The target is a recombinase from Bacteroidota, possibly just one domain of it.

Target sequence: MKKTTIITSVVNGRIKRNRHLVTKIFQAYEGKNLKLTFESEGKKRSNPQNAYYWGVIVPLIQEGIFNEWGEYMSKEQVHEMLKYNCNYKEIVNENTGEIIRSVRSTSDNSTITQEDYHEKCRRLAFNYFNVEIPLPNEELTLKFK

Starting minibinder: NRKEKREKFKELFKEFKKALEENRKAEEALESGSKNGKDLGEKLEELEQKAQKLFQQMSELWEKLKKEKKK

Every structure and every outcome here is a computed prediction, with no measured affinity behind it.

The first mutant swaps the binder's Ser59 to Gly and Trp62 to Met, and computed binding drops sharply. In the starting design, both sit on the second helix: Ser59 rests against the target's Tyr128, while Trp62 lies on its Glu68 and Trp69 and hydrogen bonds to Glu68. The mutant cannot be placed reliably on the target. Methionine offers neither the broad ring nor that hydrogen bond, and glycine can loosen a helix, so either swap could contribute. The starting design remains the incumbent.

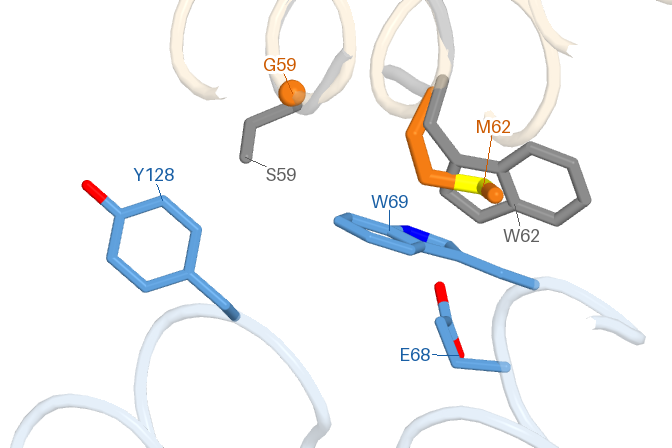
Trp62 to Met and Ser59 to Gly, overlaid on the earlier pose, with old side chains in gray, new ones in orange and the target's Glu68, Trp69 and Tyr128 in blue. Only one of the repeated predictions is pictured each time, with dashes for its possible hydrogen bonds; a bond that most other predictions lack is treated as absent in the text.

With Phe16 to Leu and Lys17 to Glu, on the first helix, the binder is far less likely to bind, by the model. Phe16 normally leans on the target's Met73 and Met81, and Lys17 only grazes its Tyr72 and Gln77. No dependable complex emerges. Methionine sulfur pairs well with aromatic rings, which may be what leucine lacks, though the charge reversal next door could matter too.

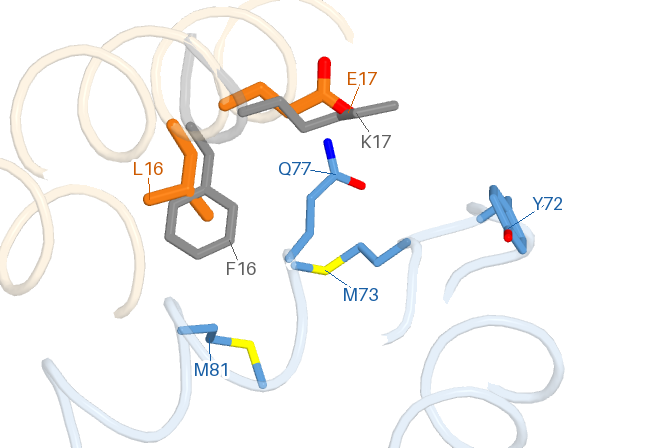
Lys17 to Glu and Phe16 to Leu on the earlier pose, near target Tyr72, Met73, Gln77 and Met81.

Next come Glu45 to Ala, Glu48 to Thr and Met58 to Leu, all on the second helix, and computed binding goes up. Ala45 gives up a salt bridge to the target's Lys24. Thr48 keeps glutamate's place against the target's Tyr84 and Val103, and Leu58 stays on its Trp69. Elsewhere, binder Leu20 loses touch with Tyr84. The contacts don't show where the gain comes from, although an uncharged threonine plausibly suits a greasy patch better than a carboxylate does. This becomes the incumbent, with all three swaps carried forward.

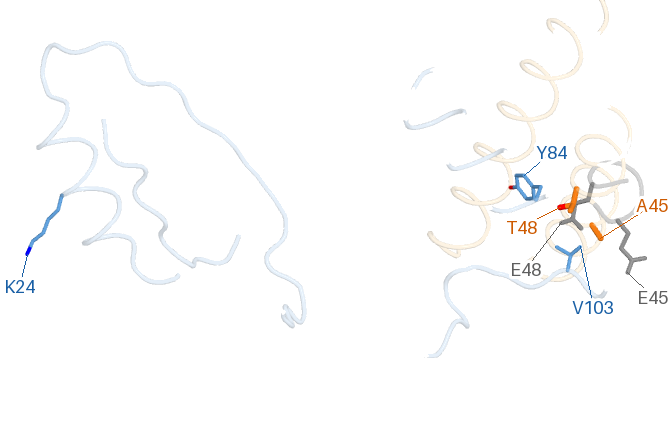
Glu48 to Thr and Glu45 to Ala, with the target's Lys24, Tyr84 and Val103.

Swapping Phe9 to Tyr, Phe13 to Gln and Leu58 to Ser sends computed binding far down. All three original residues gather around the target's Trp69, with Phe13 also reaching Glu71 and Met73 in the adjoining loop. The mutant's position is too uncertain to read contacts from. Each swap adds a polar group, and I suspect that spoils the hydrophobic cover over the tryptophan.

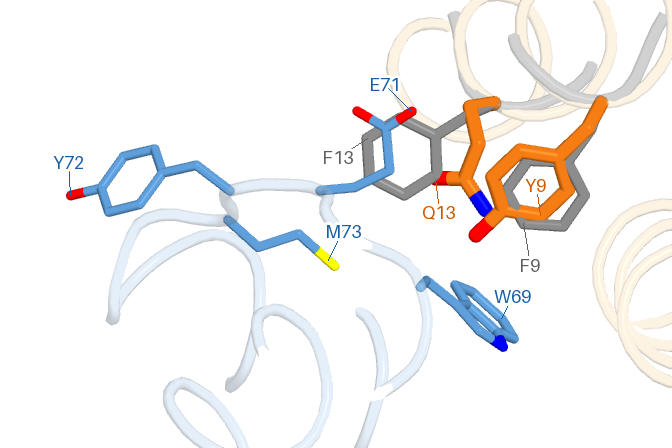
Phe13 to Gln and Phe9 to Tyr on the earlier pose, beside target Trp69, Glu71, Tyr72 and Met73.

A mutant carrying Leu20 to Phe, Leu44 to His and Phe55 to Met is much less likely to bind, by the model. In the incumbent, Leu20 sits on the target's Glu80 and Met81, and Leu44 merely brushes its Tyr84. Phe55, on the second helix, fills a pocket formed by the target's Trp69, Met81, Asn85, Leu124, Tyr128 and Phe129. No convincing arrangement survives. Losing a rigid ring from such an aromatic pocket is the obvious suspect, but the swaps aren't tested separately.

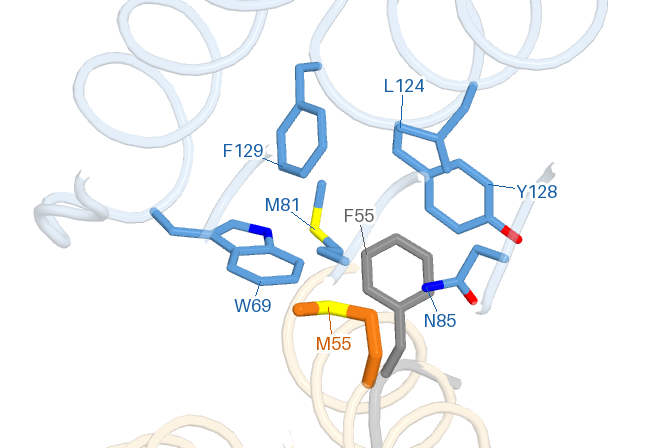
Phe55 to Met on the earlier pose, among target Trp69, Met81, Asn85, Leu124, Tyr128 and Phe129.

Phe13 to Met, Glu28 to Lys, Ser59 to Gly and Trp62 to Met together leave computed binding about level. Met13 covers the target's Trp69, Glu71 and Met73 just as phenylalanine does, and position 28 has no lasting contact either way. Gly59 only skims the target's Trp69 and Tyr128, while Met62 keeps Trp69 but lets go of Glu68. Those last two swaps are the ones that fare so badly in the first mutant, so their cost evidently depends on the rest of the binder. The incumbent stays.

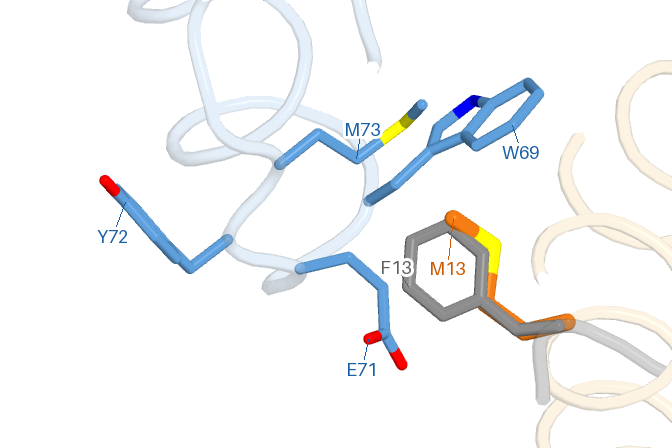
Phe13 to Met, with the target's Trp69, Glu71, Tyr72 and Met73.

For Phe13 to Arg with Gln52 to Glu, computed binding falls steeply. Phe13 contributes nonpolar surface against the target's Trp69 and Met73, and Gln52, on the second helix, hydrogen bonds to the backbone of the target's Tyr84. The model finds no trustworthy fit for the mutant. Arginine brings a charge where methionine has just proved tolerable, and glutamate cannot donate a hydrogen bond as glutamine can, so both are plausible liabilities.

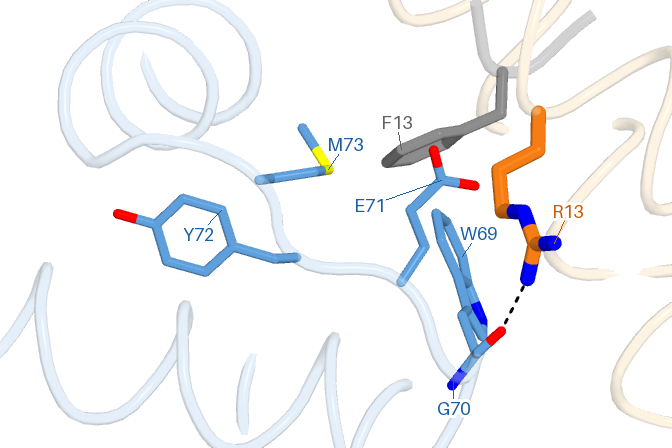
Phe13 to Arg, beside the target's stretch from Trp69 to Met73.

Changing Phe16 to Tyr and Phe55 to His makes the binder far less likely to bind, by the model. Neither Phe16's contact with the target's methionines nor Phe55's seat in the pocket can be followed into the mutant, whose placement is unreliable. Both replacements are still aromatic, but more polar. A ring alone apparently isn't enough at one or both sites.

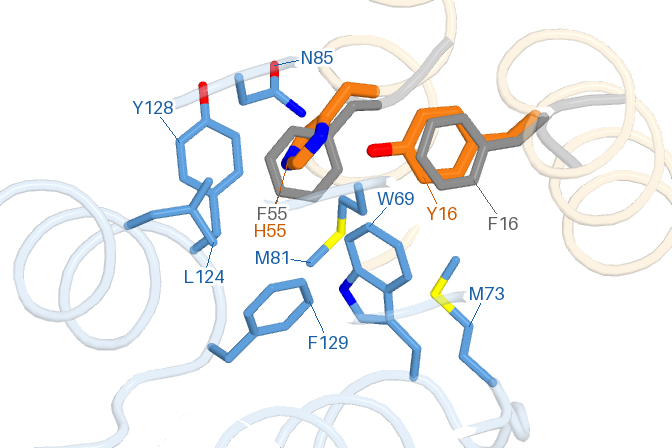
Phe55 to His and Phe16 to Tyr, with target residues including Trp69, Met73, Met81, Tyr128 and Phe129.

The mutant with Phe16 to Thr, Glu27 to Lys and Leu44 to Gln shows a large fall in computed binding. Thr16 loses the target's Met81 and hardly reaches Met73. Glu27, on the first helix, has a salt bridge to the target's Lys83 and a hydrogen bond to Tyr84, despite sitting near the like-charged Glu80. Lys27 forfeits both and puts a positive charge beside Lys83. Gln44 is as marginal against Tyr84 as leucine. Binder Phe13 and Lys17 pick up the target's Tyr72 and Gln77, respectively, but that seems poor compensation for lost packing and a new repulsion.

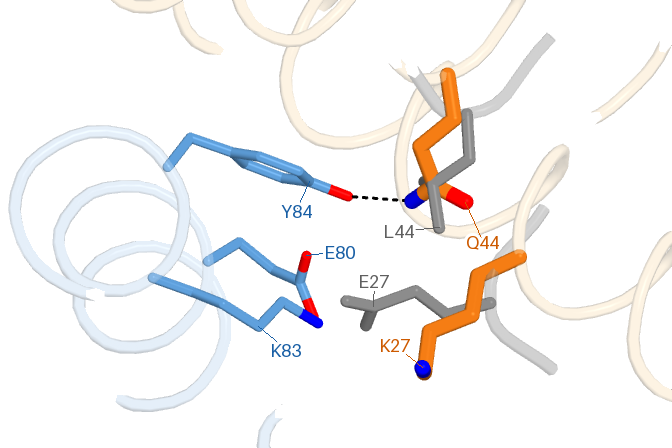
Glu27 to Lys and Leu44 to Gln, with the target's Glu80, Lys83 and Tyr84.

Lys17 to Phe, Glu27 to Leu, Phe55 to Leu and Ser59 to Thr also take computed binding far down, leaving no well-defined complex. Leucine at 27 cannot pair with the target's Lys83, and leucine at 55 has less to fill the pocket with. Threonine adds a branch beside the target's Tyr128, while phenylalanine replaces a lysine that is scarcely in contact. Extra hydrophobicity doesn't help in this combination, and the blame can't be divided.

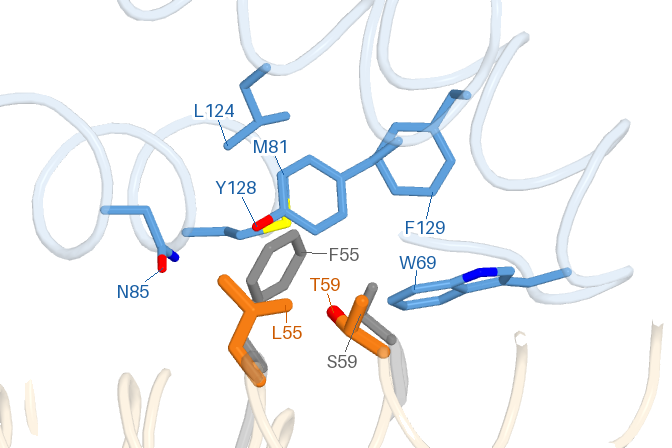
Phe55 to Leu and Ser59 to Thr on the earlier pose, with target residues including Trp69, Met81, Tyr128 and Phe129.

With Phe16 to Leu and Arg24 to Asp, the model rates the binder much less likely to bind, and can't settle where it sits. Arg24, on the first helix, lies against the target's Glu80, so aspartate would face a like charge there. Leucine at 16 again removes the ring from the target's Met73 and Met81, but once more it arrives alongside a charge reversal, so its own effect stays unknown.

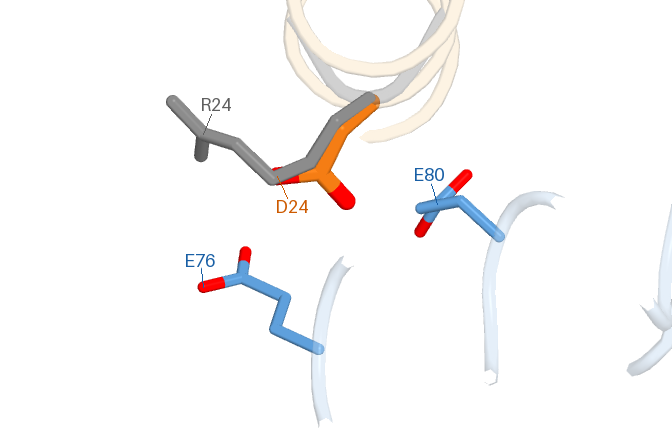
Arg24 to Asp on the earlier pose, near the target's Glu76 and Glu80.

Swap Leu20 to Met and Asn23 to Gly, both on the first helix, and computed binding rises. Met20 keeps the target's Glu80 and Met81 and extends to its Met73 and Tyr84. Gly23 gives up asparagine's packing and backbone hydrogen bond with Tyr84, barely reaching it now. Binder Ala51 settles against that tyrosine, while Glu27 loses its hydrogen bond to it and Glu63 comes near the target's like-charged Glu68. Perhaps a flexible methionine and a smaller neighbor let the helices close around Tyr84 more comfortably. Both swaps go into the new incumbent.

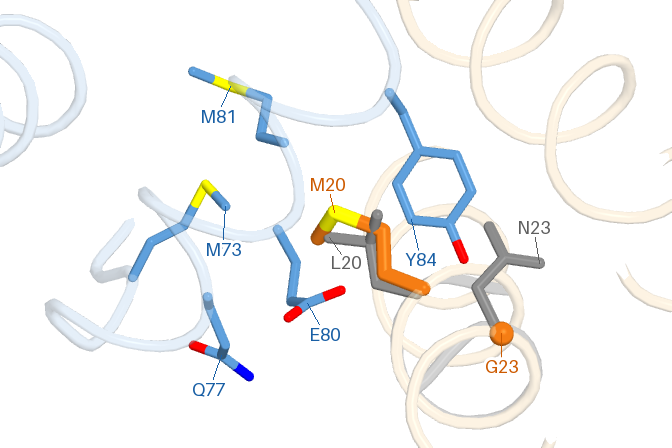
Leu20 to Met and Asn23 to Gly, with the old binder overlaid on the new pose, beside target Met73, Glu80, Met81 and Tyr84.

Phe13 to Ile, Met20 to Arg and Ser59 to Thr make a mutant that is far less likely to bind, by the model. No credible docking remains to inspect. Arginine could in principle pair with the target's Glu80, but it would also bring charge onto the Met73, Met81 and Tyr84 surface that Met20 covers. The branched isoleucine and threonine are less comfortable in helices and may fit poorly against the target's Trp69 and Tyr128.

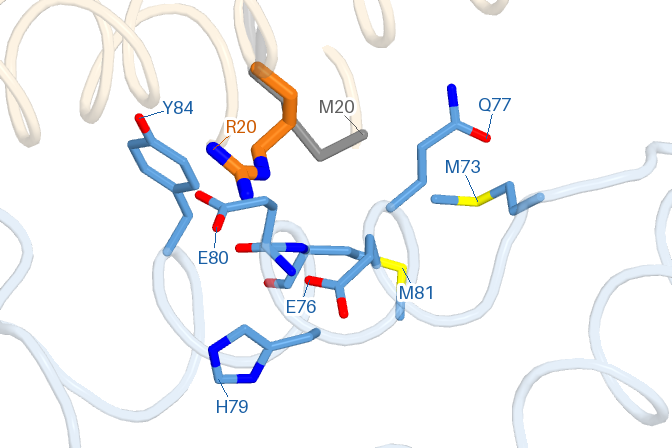
Met20 to Arg on the earlier pose, with target residues including Met73, Glu80, Met81 and Tyr84.

Computed binding plunges with Ala45 to Met, Ala51 to Asp and Ser59 to Asn. Ala45 just grazes the target's strand from Ile100 to Ser102, Ala51 lies against its Tyr84, and Ser59 against its Tyr128. The mutant has no reliable placement. Every swap enlarges a small residue on the second helix, so crowding is a reasonable guess, as is the cost of pressing aspartate's charge onto a tyrosine ring.

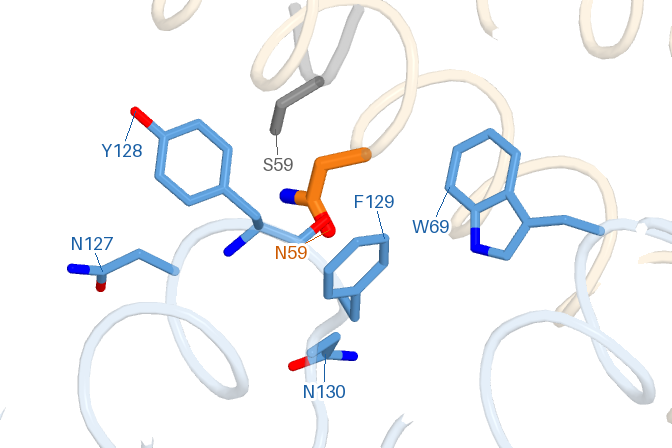
Ser59 to Asn, with the target's Trp69, Asn127, Tyr128, Phe129 and Asn130.

The combination of Phe13 to Met, Glu28 to Lys, Gln56 to Glu and Trp62 to Met is more likely to bind, by the model. Where Gln56 has no regular partner, Glu56 lies against the target's Tyr128 and hydrogen bonds to it. Met13 holds the target's Trp69 and Glu71 but loses Met73, Met62 keeps only Trp69, and Lys28 stays out of contact.

Elsewhere, binder Lys17 gains a salt bridge to the target's Glu71 and a hydrogen bond to the Tyr72 backbone, and Phe9 also reaches Glu71. Met20 slips off Met73, and Glu63 is no longer close to the target's Glu68. Three of these swaps appear in the earlier mutant that comes out level, which makes Glu56 and the retained Ser59 attractive explanations, but the background differs too. All four swaps carry forward into the new incumbent.

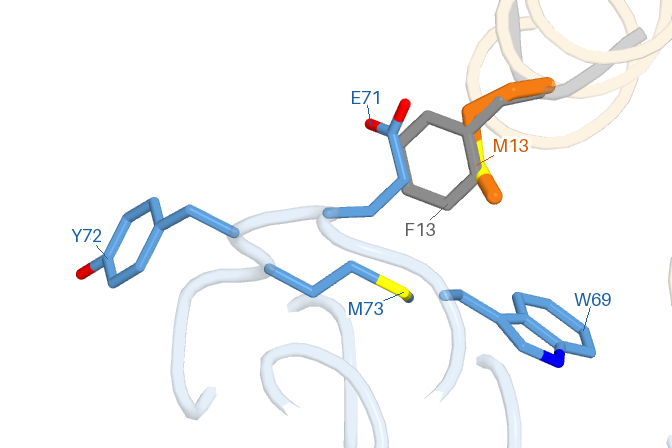
Phe13 to Met, shown against target Trp69, Glu71, Tyr72 and Met73.

Lys18 to Arg and Ala26 to Val leave computed binding essentially unchanged. Both positions are on the first helix, and neither engages the target steadily before or after. That fits modest swaps away from the interface, and the incumbent is kept.

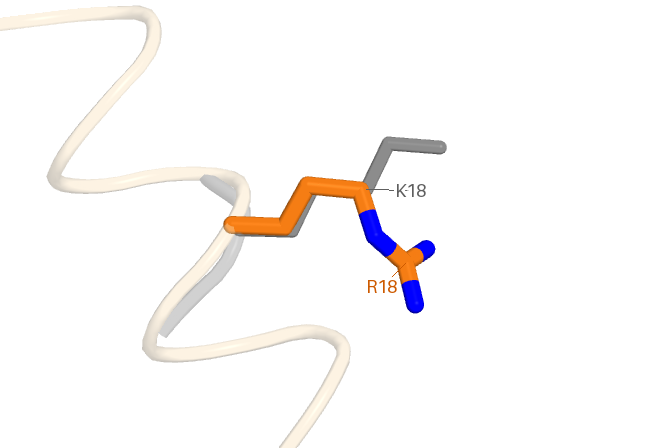
Lys18 to Arg, with no target residue close enough to draw.

After Glu27 to Leu, Ala45 to Gly, Ala51 to Pro and Lys66 to Glu, computed binding is far lower, and the complex is unresolved. The swaps remove the partners for salt bridges with the target's Lys83 and Glu68, and set an acid beside the latter. Gly45 and Pro51 may also destabilize the second helix, with proline landing right where alanine meets the target's Tyr84. Any of these could be costly.

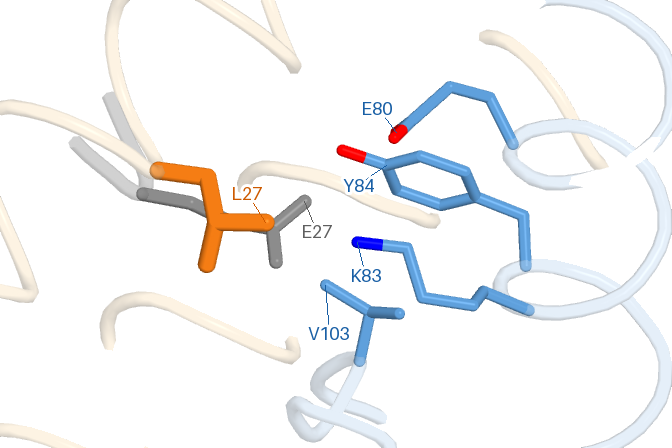
Glu27 to Leu on the earlier pose, near target Glu80, Lys83, Tyr84 and Val103.

Lys35 to Pro, Ser59 to Gly and Leu65 to Ile leave the binder much less likely to bind, by the model, with no secure position on the target. Only Ser59 has a steady contact to lose, against the target's Tyr128. Lys35 is in the loop between the helices, and Leu65 is late in the second helix. Since glycine at 59 is tolerated in one earlier mutant, contacts alone don't explain this, and an effect on the binder's own fold is possible.

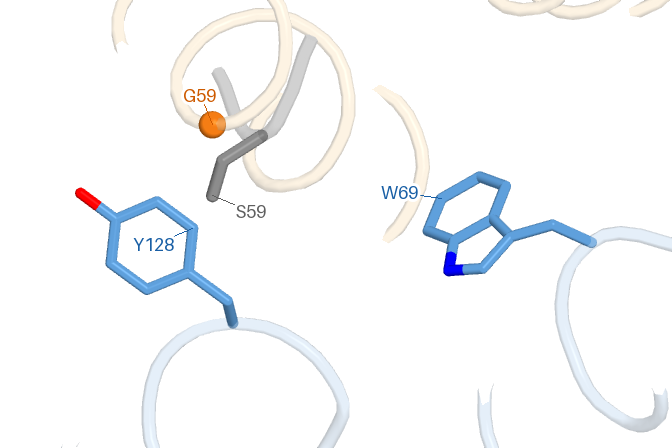
Ser59 to Gly, beside the target's Trp69 and Tyr128.

With Lys17 to Met and Leu30 to Met, computed binding goes down a long way. Lys17 now ties the first helix to the target's Glu71 and Tyr72, and Leu30 rests on its His20. The mutant yields no dependable structure with the target. Methionine can reproduce neither of lysine's polar bonds, which seems the likelier cause, though the swap at 30 can't be excluded.

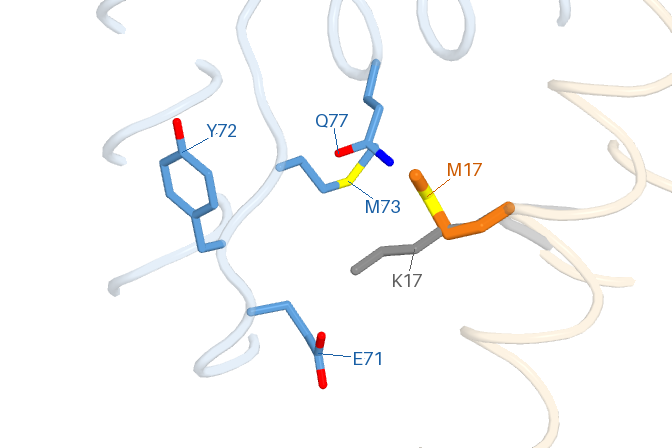
Lys17 to Met on the earlier pose, with target Glu71, Tyr72, Met73 and Gln77.

The best design overall is the incumbent carrying Met13, Met20, Gly23, Lys28, Ala45, Thr48, Glu56, Leu58 and Met62. Its interface is confidently predicted, and by the model it is far more likely to bind than the starting design.

Final sequence: NRKEKREKFKELMKEFKKAMEEGRKAEKALESGSKNGKDLGEKLAELTQKAQKLFEQLSELMEKLKKEKKK

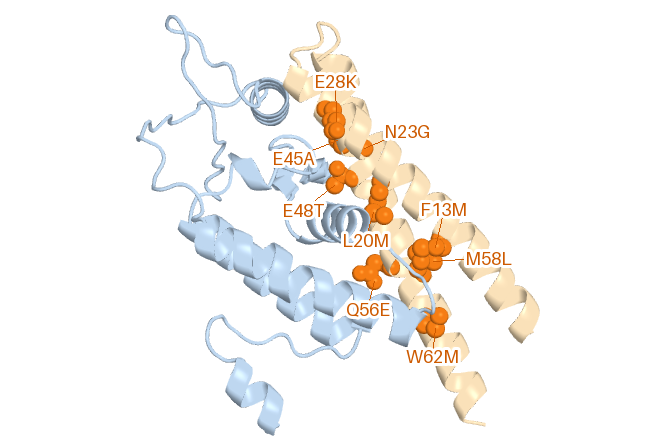
The whole final complex, with the target in pale blue, the binder in pale orange and side chains that differ from the start as orange spheres.

For this target, the predictions favor a hydrophobic center. Keep binder Phe55 in the pocket lined by the target's Trp69, Met81, Leu124, Tyr128 and Phe129, and Phe16 against Met81. Surround the target's Trp69 with nonpolar side chains at binder positions 9, 13, 58 and 62, with methionine serving at 13 and 62. Methionine also suits position 20, over the target's Glu80 and Met81. Small residues fit beside the target's tyrosines: Thr48 and Ala51 at Tyr84, and Ser59 at Tyr128.

Around that center, the favored design has matched polar partners. Binder Lys17, Glu27 and Lys66 pair with the target's Glu71, Lys83 and Glu68, respectively, and Arg24 lies by its Glu80. Binder Glu56 hydrogen bonds to the target's Tyr128, while Thr48, Gln49 and Gln52 bond to the strand around its Arg101 and Val103, with Gln52 also holding the Tyr84 backbone.

The predictions disfavor polar or charged swaps in the hydrophobic center, replacing the phenylalanines at 16 and 55, reversing the rim's charges, enlarging positions 51 and 59, and probably proline within the second helix. Every mutant changes several residues at once, so these patterns are better supported than any verdict on a single swap.